Student: A phenylalanine in a loop of bacterial gluconokinase stands out at this site. The target sequence is: MGPRQHHRRSQRRRLAGVESQPGVKTGRSALPSPVVVMGVSGSGKSTVGEALAQRLRVPFLDADALHPPANIAKMAAGEPLDDHDRYPWLERVGEWLAGHCGAGVVSCSALKREYRDRLRAYCPCAEFLHLNGSPELIGRRLTGRSGHFMPAELLRSQFDTLEPLGADEAGVGLDAGRDVADIVDTFLSHCATRQDR

The starting minibinder is: GVSPEEREWLRRIVWKYRRGYAPLLDYAAELAGLDPSKLSDAEKIEIAIDNPDIRRQLRDSVIEMRINTPDAEKYAN

The predicted pose of the binder on its target:
Amino acid sequence: MGPRQHHRRSQRRRLAGVESQPGVKTGRSALPSPVVVMGVSGSGKSTVGEALAQRLRVPFLDADALHPPANIAKMAAGEPLDDHDRYPWLERVGEWLAGHCGAGVVSCSALKREYRDRLRAYCPCAEFLHLNGSPELIGRRLTGRSGHFMPAELLRSQFDTLEPLGADEAGVGLDAGRDVADIVDTFLSHCATRQDR
Amino acid sequence: GVSPEEREWLRRIVWKYRRGYAPLLDYAAELAGLDPSKLSDAEKIEIAIDNPDIRRQLRDSVIEMRINTPDAEKYAN
């Protein structure tokens, strides 16, 4: 059994008073919708997602923790997941988002528009943050010499699979090469501007 | 230590994708003070699994591939 087959993250309780304070307009304390941090392997989804959730004092979920037992067994057997495996998992992620409206952040690769559409079926207000990096930038993070590795052709397959956010999708793409704090600040500014429209 | 079950799991999957894992396997051999060009792929895999940091990287990479690379089978050896 691999030590990271399933992220088991306890959700932290949030102070109830933060959620019930009307009149707060800045993006630093709360968002009107839950956030999905998306991107390829090595883009920084969990790092940015944890930082964003900590800034907002809301729960963070790594979506990989919600894989049903059948997917866990398939991965343990060494088989890749297909889309029929992903659909029940995406439903669980969508249900989590719906239960955390305005108060949650999830990291989920969400590479295809179809996957994002399934999440939005459960939570239409979900906001997407795409951590967008070049194959060269992301590849440099995944050589093994800095503690993380992904075969180059498998990373390329993820880039080939990636469908960037459409203009009609709620969210923004930000440069994965920027500092985490800068990414979080920029995303919160984006959300505050959208809210004022 | 690595359990026999975890070693067998990593061995099977890393062998299947050994061409793509070759840079990390070569690096593991170098960290062990060995010349990768004088080792078989099977030997390099065992050396890599024996190194706790490289084993963690292999484990994390294999899990990530299974989740996020739908067409991974086309890169199997």

How do we judge its mutations?

Tutor: Every structure and effect here is computed from a model of the interface, with nothing measured. Each step is compared with the best design so far.

Student: The first mutation is Ile67Tyr, in binder helix 3. The isoleucine touches target Asp64 and Met75, and its backbone hydrogen-bonds to Arg86. Is the variant preferred?

Tutor: Yes, it is predicted to bind better, and it carries forward. Tyrosine keeps those contacts and adds target His67 and Leu81, probably filling the space more fully.

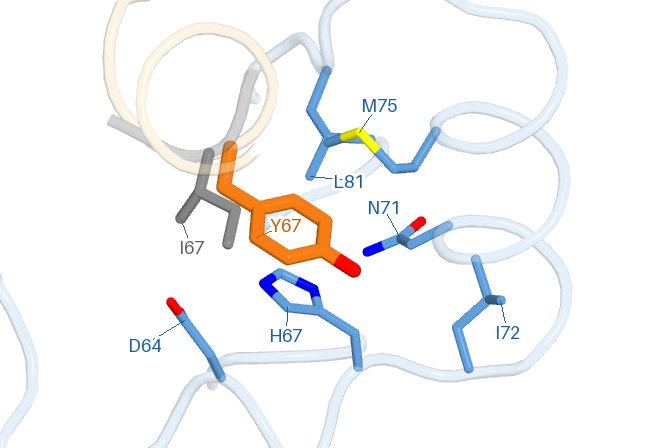
Ile67Tyr near target His67, Met75 and Leu81, with the old side chain gray, the new one orange and target residues blue. Dashes in these pictures mark polar contacts in a single prediction; only those that persist from model to model count as bonds in the text.

Student: Tyr75Leu changes a loop residue lying against target Glu153, Leu154 and Ser157. Up, down or flat?

Tutor: Flat in the prediction, so Tyr75 stays. Leucine loses Ser157 but keeps the others, which apparently suffices.

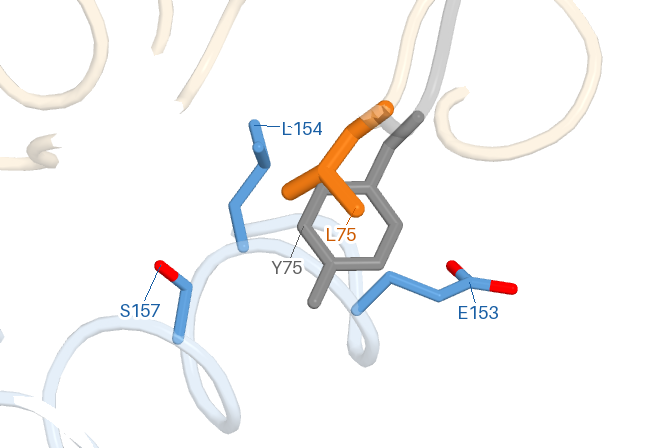
Tyr75Leu beside target Glu153, Leu154 and Ser157.

Student: Next is Tyr21Met/Glu64Gln. Tyr21, in helix 1, covers target Phe149 and Pro151. Glu64, in helix 3, meets target Ser41, Met150 and Gln158, near Asp64. In a word?

Tutor: Decline, a large predicted one. Methionine misses Pro151, and glutamine retains only Ser41, through a hydrogen bond. Either loss could be responsible.

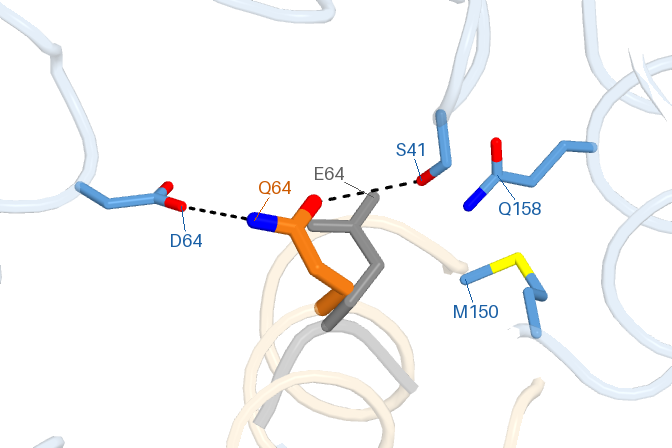
Glu64Gln among target Ser41, Asp64, Met150 and Gln158.

Student: Ala72Arg replaces a loop residue that grazes target Leu154. Is that preferred?

Tutor: No, modelled binding is far worse. Arginine takes over target Pro80 from binder Glu73, and binder Thr69 loses its hydrogen bond to target Gln158. The long side chain seems to disturb the loop.

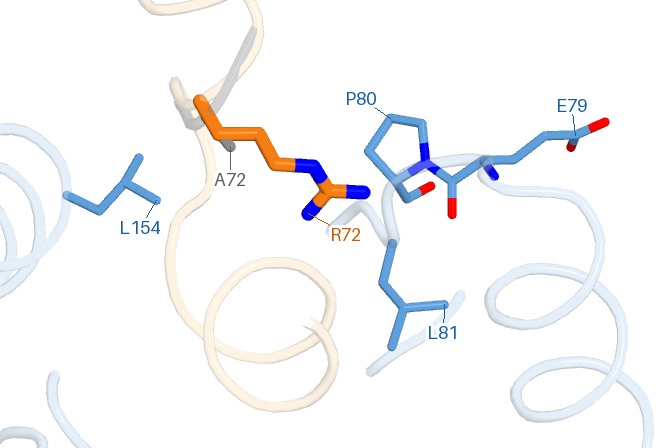
Ala72Arg near target Pro80 and Leu154.

Student: Which way does Leu24Gln/Ile63Leu go? Leu24, in helix 1, rests on target Phe149, and Ile63, in helix 3, on Met75.

Tutor: Down, by prediction. Glutamine still meets Phe149, but leucine hardly reaches Met75, and binder Glu30 loses its salt bridge to target Arg145. A polar amide may suit the ring poorly, though neither mutation is isolated.

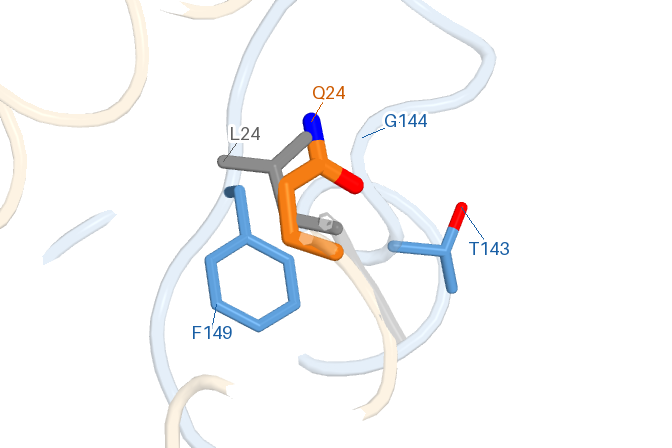
Leu24Gln near target Gly144 and Phe149.

Student: Pro23Glu/Tyr67Met changes a helix 1 proline touching target Phe149, and the tyrosine reaching Leu81. Your verdict?

Tutor: A predicted decline. Glutamate only skims Thr143 and Phe149, methionine misses Leu81, and binder Trp9 leaves target Met75. Thinner nonpolar contact at either site could explain it.

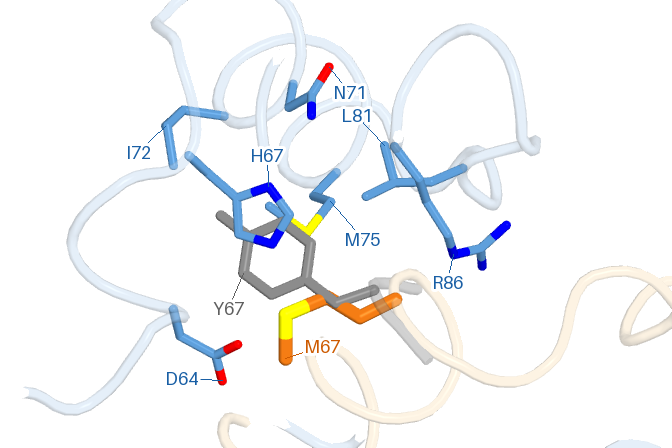
Tyr67Met near target His67, Met75 and Leu81.

Student: Now Glu64Asp/Arg66Tyr. Glu64 sits near target Asp64. Arg66, in helix 3, lies along target Met75, Gly78, Glu79 and Pro80. Does the pair win out?

Tutor: Yes, predicted binding improves, and both carry forward. Aspartate hydrogen-bonds to Ser41 and keeps Met150, without the close approach to a like charge. Tyrosine preserves arginine's contacts, including hydrogen bonds to the Gly78 and Leu81 backbones. Less repulsion or a better-fitting ring could be the cause.

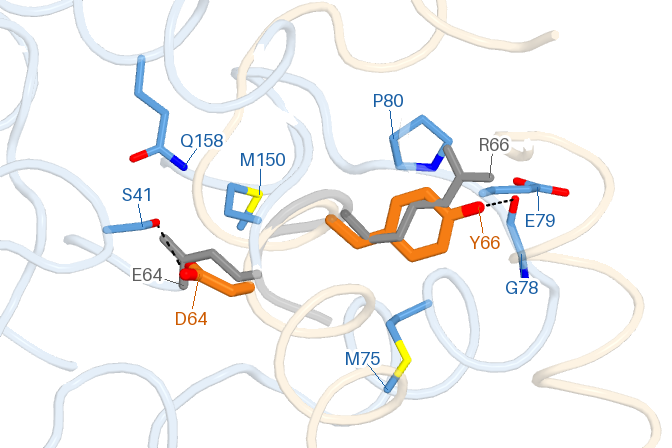
Glu64Asp/Arg66Tyr near target Ser41, Met75, Pro80 and Met150.

Student: Tyr21His/Tyr75Leu replaces the rings against target Pro151 and Leu154. Up, down or flat?

Tutor: Sharply down in the model, which cannot place the binder reliably. Tyr75Leu alone was neutral on an earlier design, so I suspect the smaller, more polar histidine.

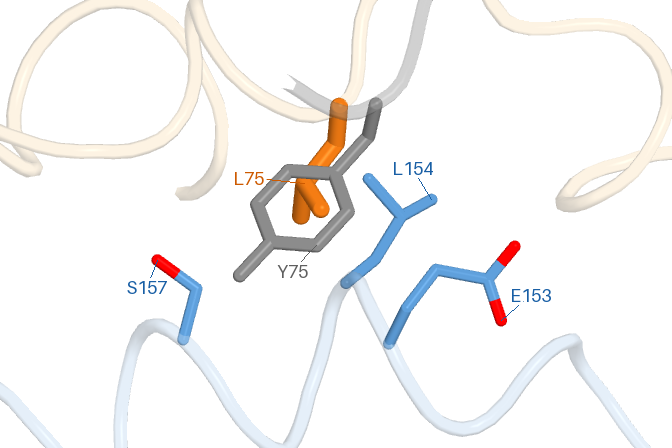
Tyr75Leu with target Glu153, Leu154 and Ser157.

Student: What is the consequence of Ala22Arg, at a helix 1 position with no lasting target contact?

Tutor: None is predicted, so alanine stays. Arginine finds no partner either, and presumably faces solvent.

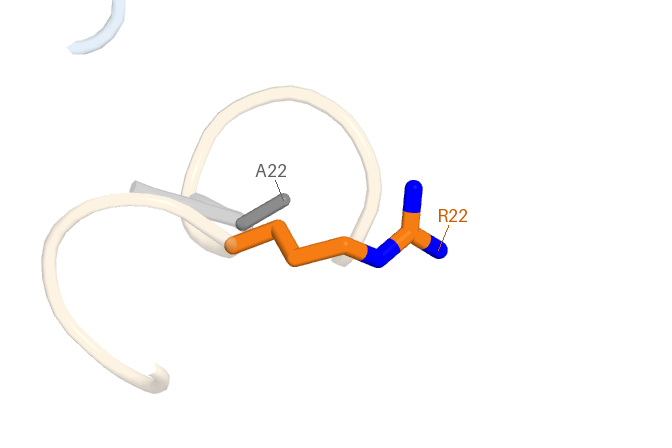
Ala22Arg, with no target residue close enough to draw.

Student: In Pro23Trp/Ser61Leu, the proline touches target Phe149, and the helix 3 serine hydrogen-bonds to that residue's backbone. Is this favored?

Tutor: No, it is expected to bind far worse. Tryptophan spreads across target Leu142, Thr143, Phe149 and nearby residues, but the binder shifts, pulling its Tyr21 and Leu24 off Phe149. Leucine cannot make serine's bond. The added bulk probably displaces a better arrangement.

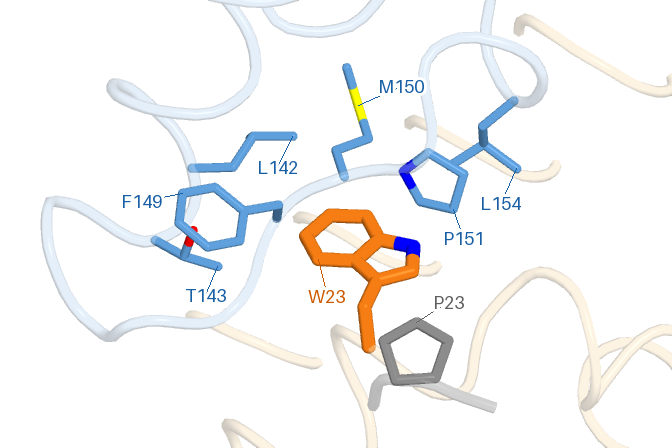
Pro23Trp against target Leu142, Thr143, Phe149 and Pro151.

Student: Take Trp9Thr/Tyr67Asn. Trp9, in helix 1, hydrogen-bonds to the backbone of target Met75 and Ala76, while Tyr67 lies against Met75 and Leu81. Which direction?

Tutor: Down, as computed. Threonine scarcely reaches Ala76. Asparagine hydrogen-bonds to target Asp64 and His67 but gives up Met75 and Leu81. Both shed nonpolar surface, so either may contribute.

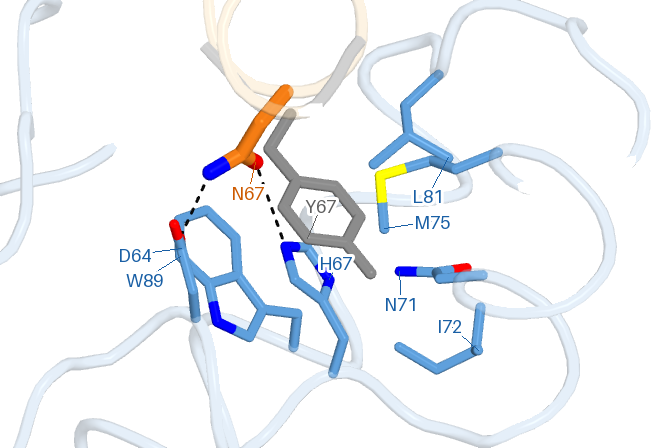
Tyr67Asn near target Asp64, His67 and Met75.

Student: Gly20Ala adds a methyl where helix 1 brushes target Phe149 and Pro151. In a word?

Tutor: Unchanged, in the prediction, so glycine remains. Alanine settles against Pro151, apparently too small a gain to matter.

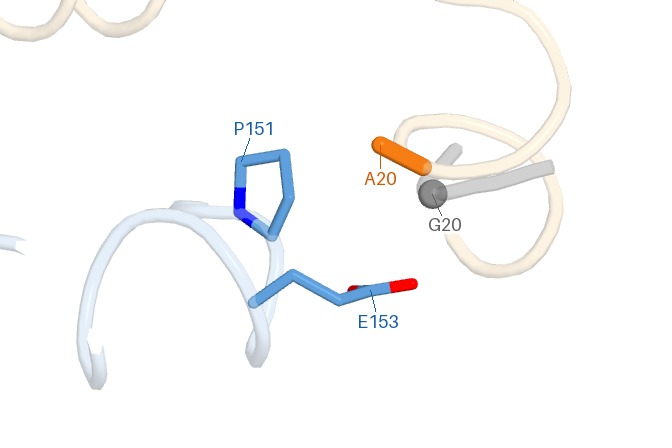
Gly20Ala beside target Pro151 and Glu153.

Student: Glu30Leu replaces the helix 1 salt-bridge partner of target Arg145. Is it preferred?

Tutor: No, neither is predicted to bind better, and Glu30 stays. Leucine makes no stable contact. The bridge seems dispensable, perhaps because water competes for both charges.

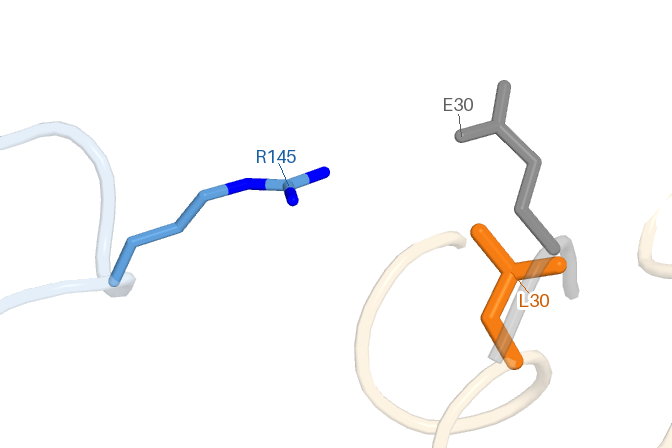
Glu30Leu near target Arg145.

Student: Ser61Val changes only the serine bonded to the target's Phe149 backbone. Up, down or flat?

Tutor: Down, the model says. Valine touches Phe149 and Pro151, but the hydrogen bond goes, and binder Tyr21 loses Pro151. A small hydroxyl likely satisfies that backbone without crowding its neighbors.

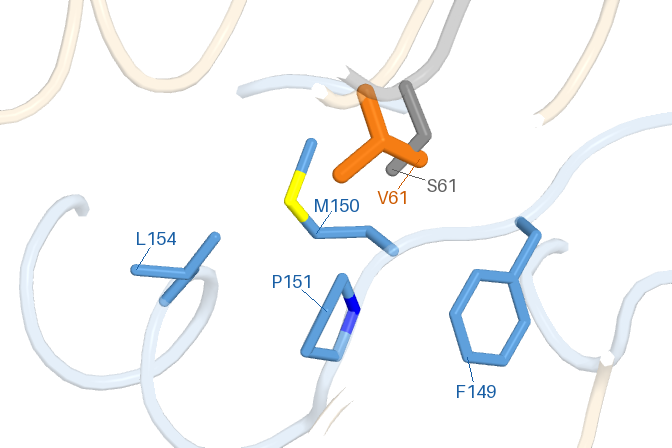
Ser61Val near target Phe149 and Pro151.

Student: What follows from Gly20Asp/Tyr67Asn, with the glycine just reaching target Pro151 and the tyrosine against Met75 and Leu81?

Tutor: A predicted decline. Aspartate meets Pro151, and asparagine again trades nonpolar contact for hydrogen bonds. Both designs containing Asn67 fare worse, which casts suspicion on it without isolating it.

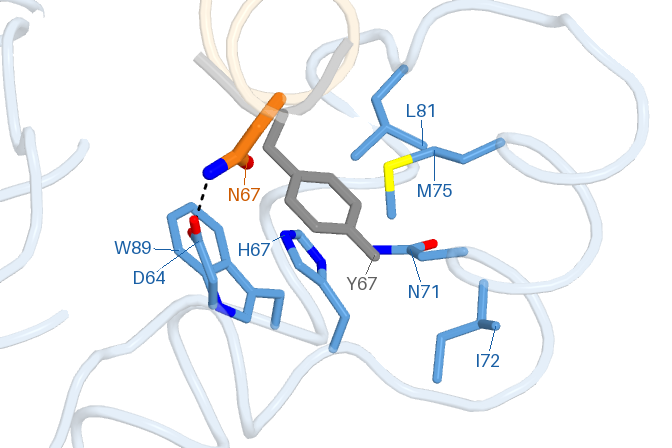
Tyr67Asn among target Asp64, His67, Met75 and Leu81.

Student: Glu73Arg reverses a loop charge resting on target Pro80. Is that favored?

Tutor: No, expected binding is about equal, so glutamate remains. Arginine keeps Pro80, despite approaching target Lys74. The contact probably depends little on charge.

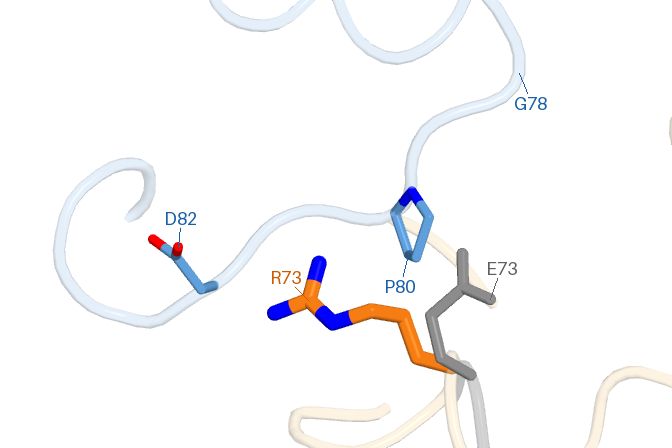
Glu73Arg near target Pro80 and Asp82.

Student: Consider Lys44Leu/Tyr67Ile/Thr69Asn. Lys44, in helix 2, has no regular target partner. Tyr67 reaches target Leu81, and loop residue Thr69 touches Leu154 and hydrogen-bonds to Gln158. Which way?

Tutor: Up in the prediction, and all three carry forward. Asparagine keeps threonine's contacts and adds a hydrogen bond to the Leu154 backbone. Isoleucine holds target Asp64, His67 and Met75 but loses Leu81, while Leu44 stays off the interface. Since tyrosine beat isoleucine earlier, the new bond is a plausible cause, though unproven.

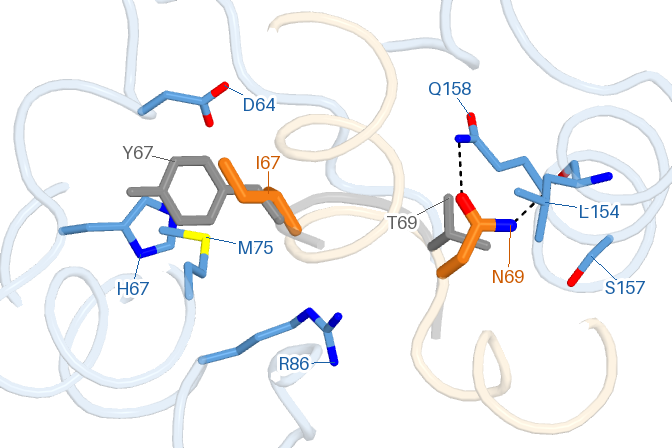
Tyr67Ile/Thr69Asn near target His67, Met75, Leu154 and Gln158.

Student: Tyr21Phe/Asp64Glu alters the ring over target Phe149 and Pro151, and the aspartate bonded to Ser41. In a word?

Tutor: Decline, and a steep one as modelled. Phenylalanine keeps both contacts. Glutamate keeps Ser41 but again approaches target Asp64. Repulsion is plausible, although the missing tyrosine hydroxyl may also matter.

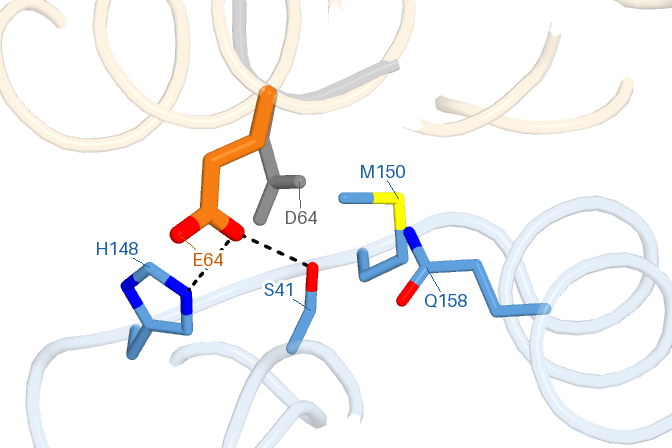
Asp64Glu near target Ser41, Met150 and Gln158.

Student: Which design comes out best overall?

Tutor: The one carrying Lys44Leu/Glu64Asp/Arg66Tyr/Thr69Asn, with position 67 back at isoleucine. It is predicted to bind far better than the start, with a confidently modelled interface. Its sequence is: GVSPEEREWLRRIVWKYRRGYAPLLDYAAELAGLDPSKLSDAELIEIAIDNPDIRRQLRDSVIDMYINNPDAEKYAN

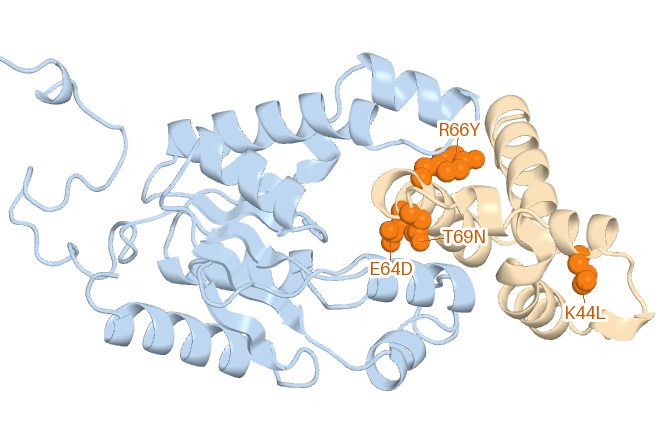
The final complex, with the target pale blue, the binder pale orange and side chains differing from the start as orange spheres.

Student: So what does this target want from a binder?

Tutor: The predictions favor surrounding target Phe149 with binder Tyr21, Pro23 and Leu24, while Ser61 bonds to its backbone. Every design replacing Tyr21 falls sharply, though always with a second mutation.

Around target Met75, they favor tyrosine at binder position 66 and a sizeable hydrophobic residue, tyrosine or isoleucine, at 67. Binder position 64 seems to suit a short acid that reaches target Ser41 while avoiding target Asp64. Position 69 suits an amide bonding to target Leu154 and Gln158. The choices at 64, 66 and 69 rest on combined mutations.

Binder positions 20, 22, 30, 73 and 75 tolerate the single substitutions tried. The predictions argue against nonpolar residues at 61 and arginine at 72 and, less certainly, against tryptophan at 23 or asparagine at 67.